# A nanobody against a helix and its neighboring loops on BioD

An arginine projects from a helix rich in valine and alanine on the target, the ATP-dependent dethiobiotin synthetase BioD from Enterobacterales. This helix, with nearby loops and strands, forms the site for the nanobody examined here. All structures and binding outcomes are computed predictions, and none has been measured.

Target sequence: MFKRFFITGTDTAVGKTVVSRALLQALAAEGKSVAGYKPVAKGSKETPDGLRNKDALILQSVSTLALPYDAVNPIALSEDESSVAHSSPINYGLLTDGLQRLSGQVDHVVVEGTGGWRSLMNDLRPLSEWVVQEQLPVLMVVGIQEGCINHALLTAQAIANDGLPLIGWVAKPH

Starting nanobody: QVQLQESGGGLVQAGGSLRLSCAASGSIEDYDGAGWYRQAPGKQREFVAISLFNLVLYAGSVKGRFTISRDNAKNTVYLQMNSLEPEDTAVYYCNVEDDDDDYWGQGTQVTVSA

Predicted complex (target, then binder):
Amino acid sequence: MFKRFFITGTDTAVGKTVVSRALLQALAAEGKSVAGYKPVAKGSKETPDGLRNKDALILQSVSTLALPYDAVNPIALSEDESSVAHSSPINYGLLTDGLQRLSGQVDHVVVEGTGGWRSLMNDLRPLSEWVVQEQLPVLMVVGIQEGCINHALLTAQAIANDGLPLIGWVAKPH
Amino acid sequence: QVQLQESGGGLVQAGGSLRLSCAASGSIEDYDGAGWYRQAPGKQREFVAISLFNLVLYAGSVKGRFTISRDNAKNTVYLQMNSLEPEDTAVYYCNVEDDDDDYWGQGTQVTVSA
């Protein structure tokens, strides 16, 4: 099993977090130490402790060590910040530092994307640019809907064109 | 909101078999994953098996002995447990999940005697 890999989807809300949770739990049940990592989260909600993202909280809960929230999710964007807007660029150094710290503490890190492979963050850049920088192997989650074969083929070609290994795909059985 | 009810637990001798059932009050096809977890006394709940899209994943301690399956027509998830060992003694919980939520049953006791 890869030490670190990235979970992408063919679109938003296709089951990425369910897959990430299951992989983390299965690895932990093999006796491995694991952490989930959501470098950028959209649609985060205000709480007394700050902005929190539901997917990141799930990843935090299934990590095998007690991680502070910001170790799991360094950049939490509110609904307003999640709109495509003229914002400062996302600091990729922050994302890389977080990933490296987790990698030093656990056997495996499951890195969960936001949206699809080319979904733009608030800085009008797709997070896939950071994934390429980090050279992460990619697992693709395919949302079952009309056109899903087309979405999967386009996503897979984009990953291959970016020079990253597509290590597998997950979709509902027919 | 789905409700889950496990059944099929009980007392069995080591080497025996049990089949657990988890009946859902609604369609299990609406969820991305359906799975089984267990909790032994004094221990944290641990993952056993999940059926998730085209993936089936098992805890290392149960691989080759346990099989998860679904009957979507009956809205039921099963766990076939073979070659049971005393270490398998626990309360077994059924779970279904999607990106937003997860739902849990109340559990069924499995006791494996030496």
């Amino acid at each position: 099993m890869f030490k670190r890999f990235f979970i992408t989807g063919t679109d938003t809300a296709v089951g990425k977090t369910v897959v990430s949770r299951a992989l983390l739990q299965a690895l932990a049940a093999e006796g491995k130490s694991v952490a989930g990592y959501k470098p950028v989260a959209k649609g985060s909600k205000e709480t007394p402790d700050g902005l929190r993202n539901k997917d990141a909280l799930i990843l935090q809960s299934v990590s095998t060590l007690a991680l502070p929230y910001d170790a799991v999710n360094p950049i939490a964007l509110s609904e307003d910040e999640s709109s495509v807007a003229h914002s400062s660029p996302i600091n990729y150094g922050l994302l890389t530092d977080g990933l490296q710290r987790l990698s030093g503490q656990v056997d495996h890190v499951v890195v969960e994307g936001t949206g699809g492979w080319r979904s733009l963050m608030n800085d009008l850049r797709p997070l896939s640019e950071w994934v390429v920088q980090e050279q992460l192997p990619v697992l693709m989650v395919v949302g079952i809907q009309e056109g899903c074969i087309n979405h999967a083929l386009l996503t897979a070609q984009a990953i291959a064109n970016d020079g990253l290994p597509l290590i597998g795909w997950v979709a509902k059985p027919h | 909101q789905v409700q889950l009810q496990e059944s099929g637990g009980g007392l069995v001798q080591a080497g025996g078999s049990l089949r657990l059932s988890c009946a859902a009050s609604g369609s299990i096809e609406d969820y991305d994953g359906a799975g089984w977890y267990r909790q032994a006394p004094g221990k944290q709940r641990e993952f056993v098996a999940i059926s998730l899209f085209n993936l089936v994943l098992y805890a290392g301690s149960v691989k080759g002995r346990f099989t998860i399956s679904r009957d979507n027509a009956k809205n039921t998830v099963y766990l076939q447990m073979n070659s049971l060992e005393p270490e398998d003694t626990a309360v077994y919980y059924c779970n279904v999940e999607d990106d937003d939520d997860d739902y849990w049953g109340q559990g069924t006791q499995v006791t494996v005697s030496a």

Residues are numbered sequentially along each chain, without an antibody numbering scheme. Every substitution is in the binder, and each mutant is made from and compared with the baseline, the best design so far.

In the starting model, binder I50, L52 and L57 of CDR2 lie along the target helix, while F53, N54 and L55 meet the target strand around V170. CDR3 carries acidic residues toward target R21 and K54, and framework Y37 and F47 rest against target Q25.

## CDR1 and CDR2 between the helix and the strand

G33L+L52D is far less likely to bind, by the model. In the baseline, binder L52 lies against target V18 and V19, and G33 grazes V18. The mutant has no reliable pose, so its contacts are unknown. Burying a carboxylate against two valines is probably costly, and leucine may not fit where glycine sat.

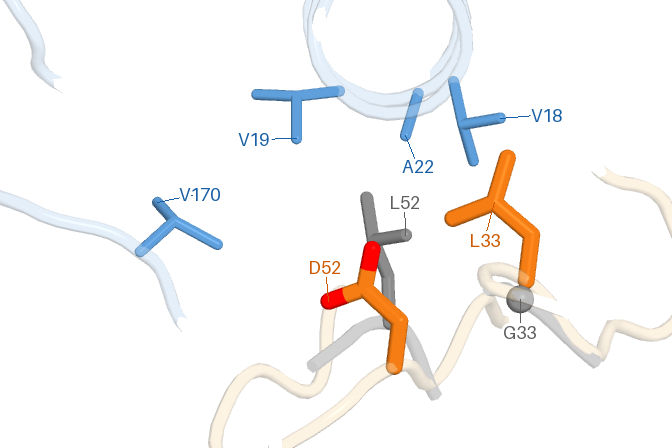
L52D+G33L is laid onto the baseline pose near target V18, V19, A22 and V170, with old side chains in gray, new ones in orange and target residues in blue. Only one of the repeated predictions is pictured each time, with dashes for its possible hydrogen bonds; the text goes by what most predictions agree on, which may be fewer bonds.

L55G+L57F is predicted to destabilize the complex severely. Binder L55 ordinarily covers target V170, and L57 fits against target A22, L23 and A26. The model cannot place this mutant with confidence. Glycine removes a nonpolar side chain while phenylalanine adds a rigid ring, and their effects cannot be separated.

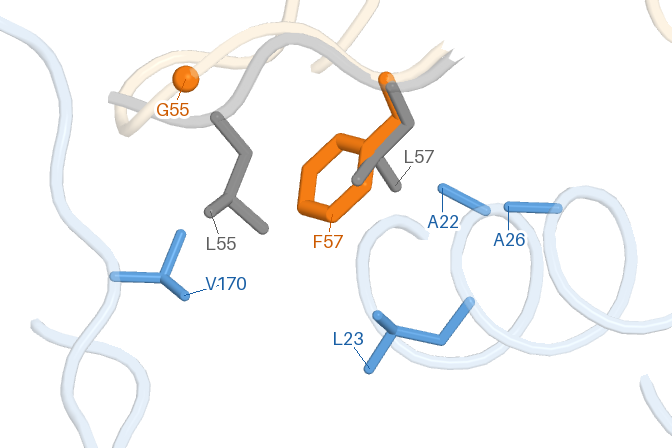
L57F+L55G is overlaid on the baseline pose beside target A22, L23, A26 and V170.

The CDR1 mutant E29V+G33I is a much poorer predicted binder. No dependable complex emerges. Binder E29 hydrogen-bonds to target K172 through its backbone, which valine could also do in principle. Crowding by a branched isoleucine at position 33, next to target V18, therefore seems the likelier cause.

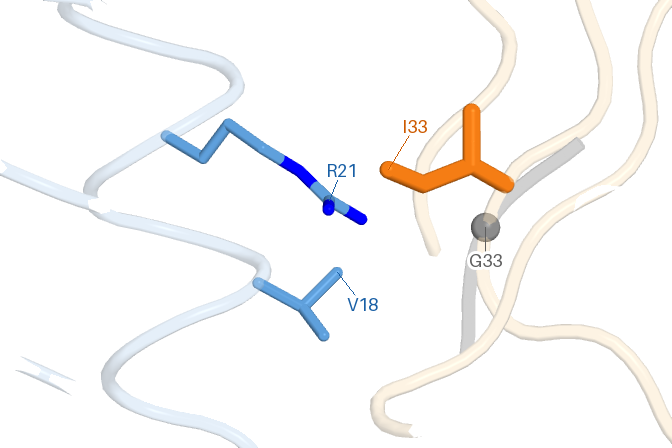
G33I is shown with target V18 and R21.

L52V+F53G+D102E is predicted to stabilize the complex greatly, and it becomes the baseline. Binder V52 keeps the contact with target V18 but gives up V19, and E102 preserves the salt bridge to target R21. The F53 ring had filled a pocket lined by target G15, V19, V141, V170, A171 and K172, whereas G53 only skims its edge. These lost contacts do not explain the gain. Smaller residues may let CDR2 settle with less strain, but no single substitution can be credited.

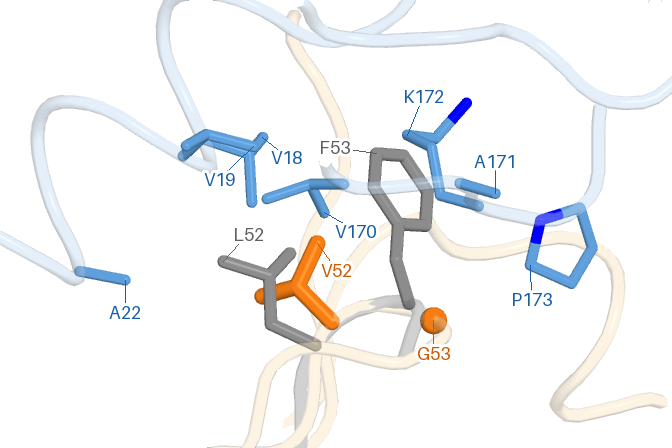
F53G+L52V appears among target V18, V19, A22 and V170 through P173.

With G53W+D99F, the model finds binding far less likely. Both baseline residues touch the target only lightly, G53 near target A171 to P173 and D99 near the loop carrying target A13 and G15. The mutant's placement is uncertain, and one or both aromatic rings may be too bulky for this arrangement.

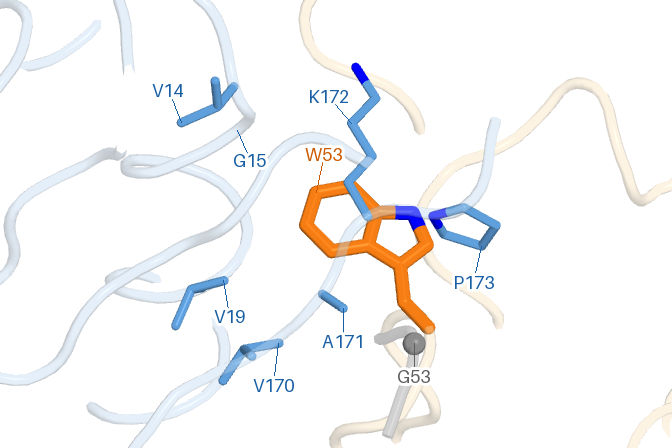
G53W is drawn with target V14, G15, V19 and V170 through P173.

D32P+L57K is a far poorer predicted binder. Binder P32 still touches target K172, but loses the aspartate's salt bridge to it and the contact with target V18. K57 retains only target A26 from the leucine's patch, and the salt bridge from framework K63 to target E30 disappears. New contacts from binder L55 to target L23, and from D99 to target G15 and T17, do not compensate. Lysine probably suits the nonpolar helix face poorly, and proline may distort CDR1.

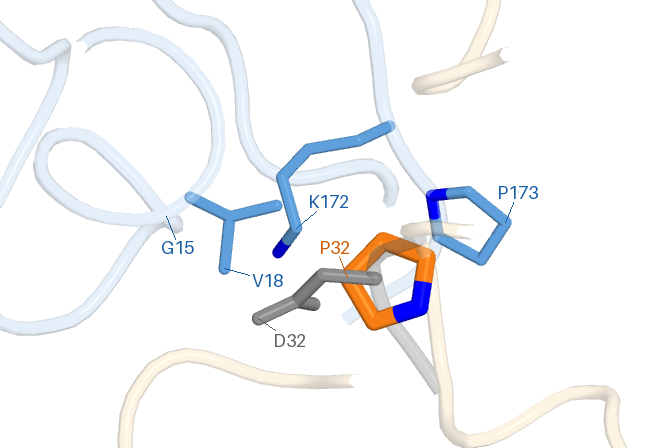
D32P is shown beside target G15, V18, K172 and P173.

## The helix face and the charges around CDR3

V52F+L57W+D100Q is predicted to destabilize the complex strongly. In the baseline, binder V52 and L57 sit directly on the helix, and D100 forms a salt bridge and a backbone hydrogen bond with target K54. No trustworthy pose is found for the mutant. The large rings could hold CDR2 away from the helix, while glutamine cannot reproduce the charge pair.

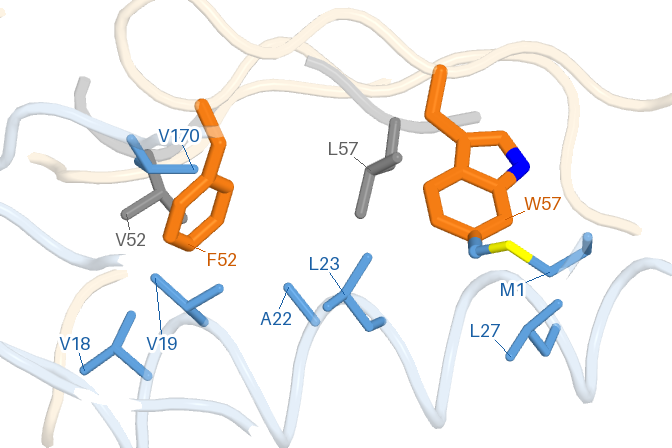
V52F+L57W is displayed with target residues including V18, V19, A22, L23 and L27.

E97K+D98G+D99E is much less likely to bind, by the model. Binder K97 still lies against target V18, but places a positive charge next to target R21, the former salt-bridge partner of E97. The longer E99 reaches target A13 and also approaches the negative target D55. Position 98 grazes target V18 before and after. Repulsion between like charges is a plausible explanation, perhaps with added loop flexibility from glycine.

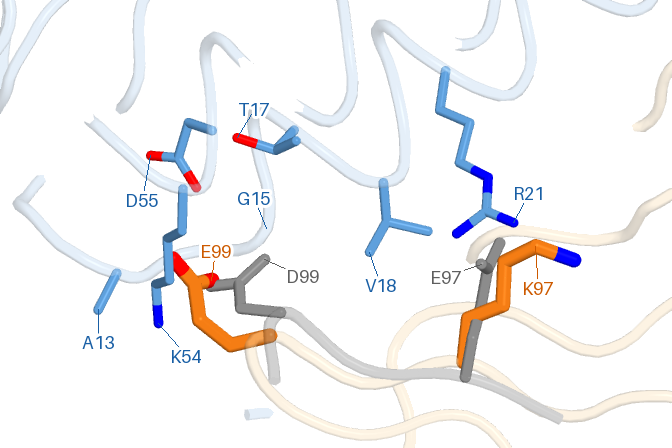
D99E+E97K is shown near target A13, V18, R21, K54 and D55.

I50L+D99K makes a much poorer predicted binder. Baseline I50 rests on target A22, and D99 lies loosely near target G15, T17 and K54. The mutant cannot be positioned reliably. Reversing the charge near target K54 may be unfavorable, and the different branching of leucine may spoil the fit on A22.

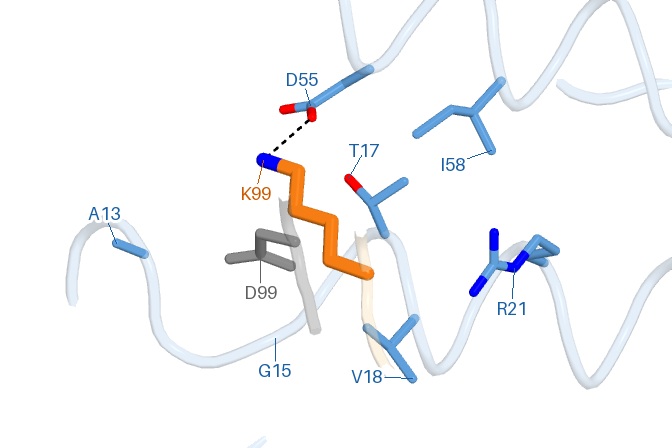
D99K appears with target A13, G15, T17, R21 and D55.

For D32N+L55Y+L57M, the prediction is a greatly destabilized complex. Asparagine removes the charge that pairs with target K172, while tyrosine and methionine replace the leucines on target V170 and the helix. With no credible pose, the cause remains open, although a bulky ring and a more flexible chain could both loosen the nonpolar fit.

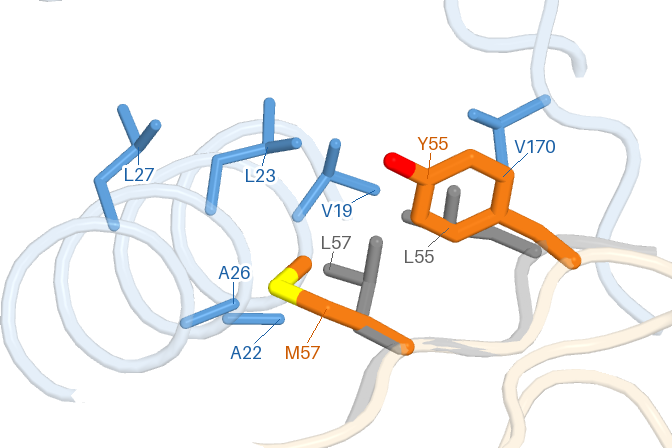
L57M+L55Y is laid onto the baseline pose by target A22, L23, A26 and V170.

By the model, L55V+Y58F+D100I is far less likely to bind. Its binding geometry is unresolved. Isoleucine cannot form the salt bridge from binder D100 to target K54, and valine may fall short of target V170. Binder Y58 only brushes target A26, so the contacts say little about the loss of its hydroxyl.

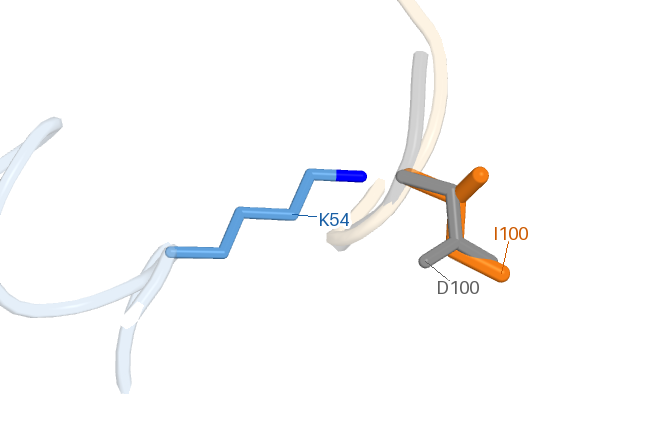
D100I is overlaid on the baseline pose next to target K54.

## The pocket beside target V170 and the adjoining loops

E29D+D32M is a better predicted binder, and both substitutions are carried forward. Binder D32 had touched target V18 and paired with K172. M32 instead extends among target G15, V19, V141, V170, A171 and K172, the pocket once occupied by binder F53. V52 regains target V19, and D99 now meets target A13 and hydrogen-bonds to the V14 backbone. Position 29 stays peripheral. A flexible, nonpolar chain in this pocket plausibly outweighs the lost salt bridge, though D32M is not tested alone.

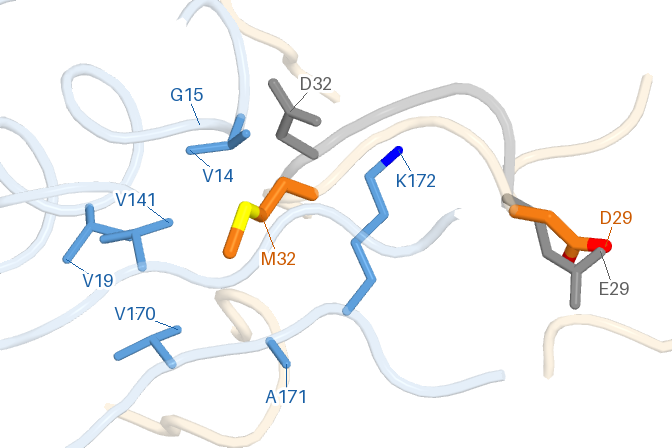
D32M+E29D is shown with target G15, V19, V141, V170, A171 and K172.

G33P+G53P is predicted to destabilize the complex markedly. The binder glycines make only glancing contact, G33 with target V18 and G53 with target V170 to P173, and the mutant yields no convincing pose. Proline restricts the backbone and removes an amide hydrogen, so the loops may lose shapes that glycine permits.

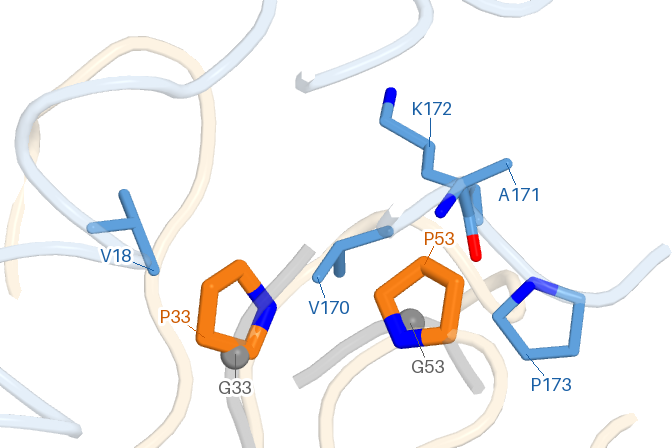
G53P+G33P is laid onto the baseline pose near target V18 and V170 through P173.

N54T+D99T is much less likely to bind, according to the model. In the baseline, binder N54 hydrogen-bonds to the backbone of target W169 and A171, and D99 to that of target V14 and G15. The new contacts cannot be determined with confidence. Threonine is polar, but its shorter reach and branched shape may not reproduce these bonds.

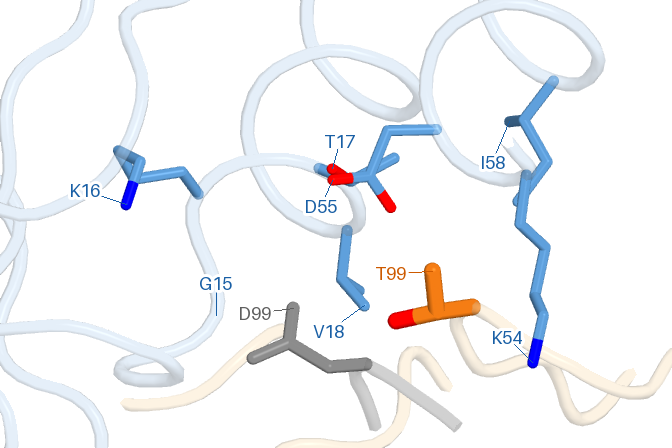
D99T is drawn with target G15 through V18, K54, D55 and I58.

D30K+G53L+L57F is a far poorer predicted binder. Binder K30 loses the backbone hydrogen bond that D30 made to target K172. L53 presses against target V170, A171 and K172, while M32 loses target V19, V141 and V170. This suggests that side chains at binder positions 32 and 53 compete for one pocket. F57 keeps the leucine's helix partners, so the contacts reveal no specific penalty there.

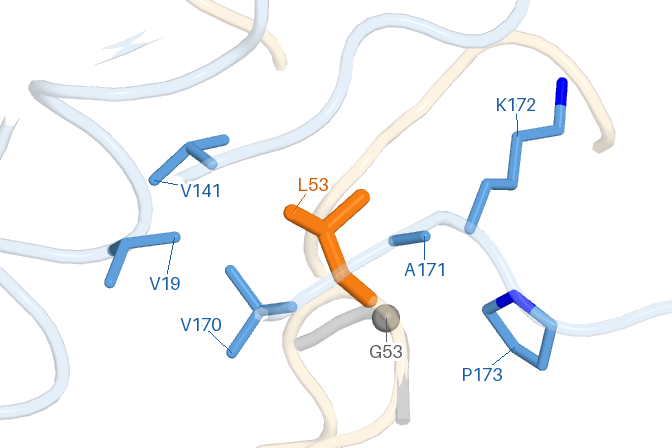
G53L appears among target V19, V141 and V170 through P173.

L55I+A59S is predicted to destabilize the complex substantially. Binder L55 lies on target V170, and A59 just reaches target A29. Although both substitutions are conservative, the model finds no secure placement. Branching nearer the backbone at position 55 might disturb CDR2, but the contacts do not account for so large an effect.

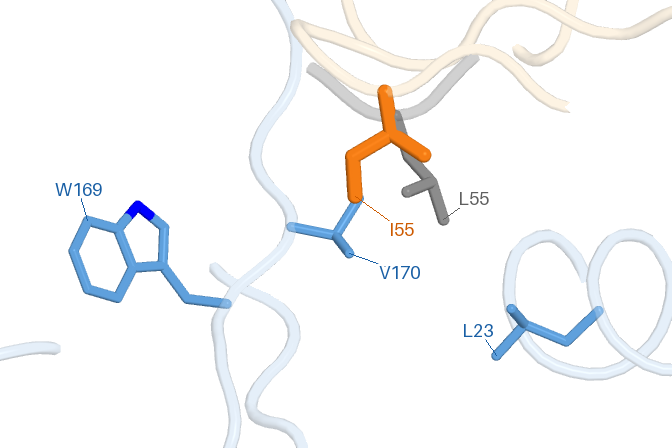
L55I is overlaid on the baseline pose with target L23, W169 and V170.

## Around target V18 and R21

D29Q+G33S is far less likely to bind, by the model. Binder D29 and G33 only graze target K172 and V18, respectively, and the mutant has no reliable pose. Serine joins leucine, isoleucine and proline as replacements for G33 found in much poorer mutants. Each comes with another substitution, but the pattern suggests a need for glycine's size or backbone freedom.

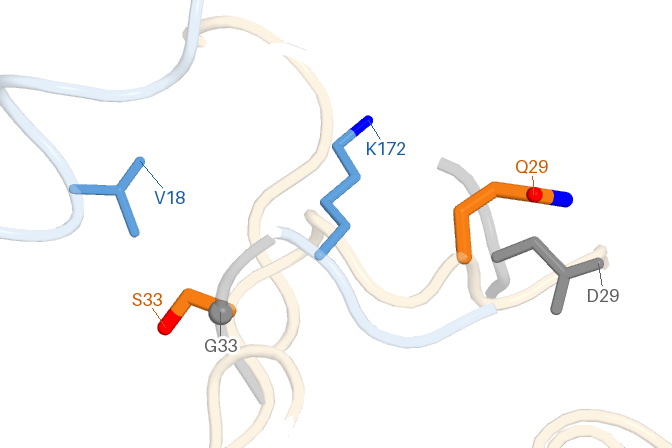
G33S+D29Q is laid onto the baseline pose beside target V18 and K172.

E97Q+D98N is predicted to stabilize the complex and becomes the baseline. Binder Q97 stays against target V18 but gives up the salt bridge to R21, which binder E102 still engages. N98, like D98, only brushes target V18, and binder L55 gains contact with target L23. Neutral amides may ease repulsion within the very acidic CDR3 without putting a positive charge beside target R21, as E97K did. The separate contributions are unknown.

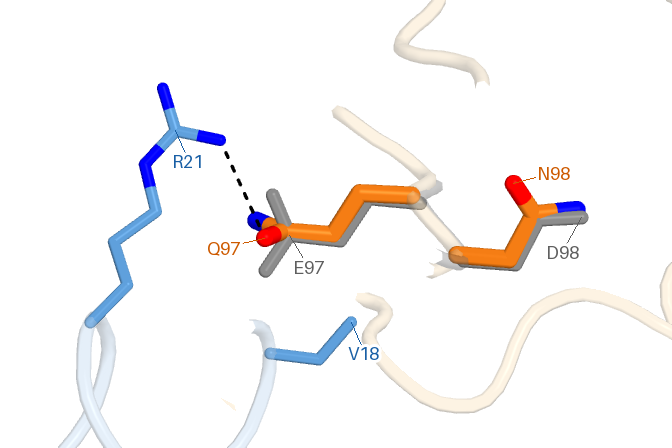
E97Q+D98N is shown with target V18 and R21.

## The whole interface

The best design carries E29D+D32M+L52V+F53G+E97Q+D98N+D102E. It is a far better predicted binder than the starting nanobody, and its interface is modelled with confidence.

Final nanobody: QVQLQESGGGLVQAGGSLRLSCAASGSIDDYMGAGWYRQAPGKQREFVAISVGNLVLYAGSVKGRFTISRDNAKNTVYLQMNSLEPEDTAVYYCNVQNDDDEYWGQGTQVTVSA

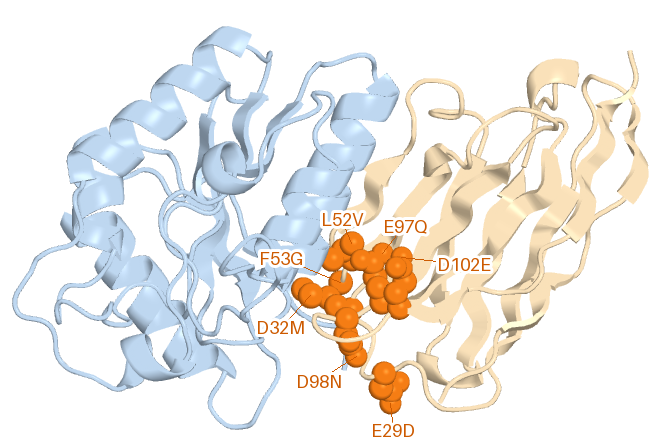
The whole final complex is shown with the target in pale blue, the binder in pale orange and the side chains that differ from the start as orange spheres.

The predictions favor moderately sized aliphatic side chains along the target helix: binder I50 on target A22, V52 on V18 and V19, L55 between L23 and V170, and L57 across A22, L23 and A26. Beside the helix, they favor a flexible, nonpolar M32 reaching target G15, V170 and A171, with glycine at binder positions 33 and 53.

Around this core, the preferred polar residues are binder N54 and D99, which hydrogen-bond to the target backbone, N54 at W169 and A171 and D99 at G15. An acid at binder position 102 pairs with target R21, while positions 97 and 98 can be neutral amides. The framework, which is never varied, contributes Y37 and F47 at target Q25, a backbone hydrogen bond from G60 to target A29, and a salt bridge from K63 to target E30.

The predictions disfavor mutants with charges or large rings at binder positions 52 and 57, bulk at 53 alongside M32, or a positive charge at 97. The same holds for the tested replacements of binder G33, N54, L55, D99 and D100. Because every mutant combines substitutions, these preferences for individual positions remain inferences.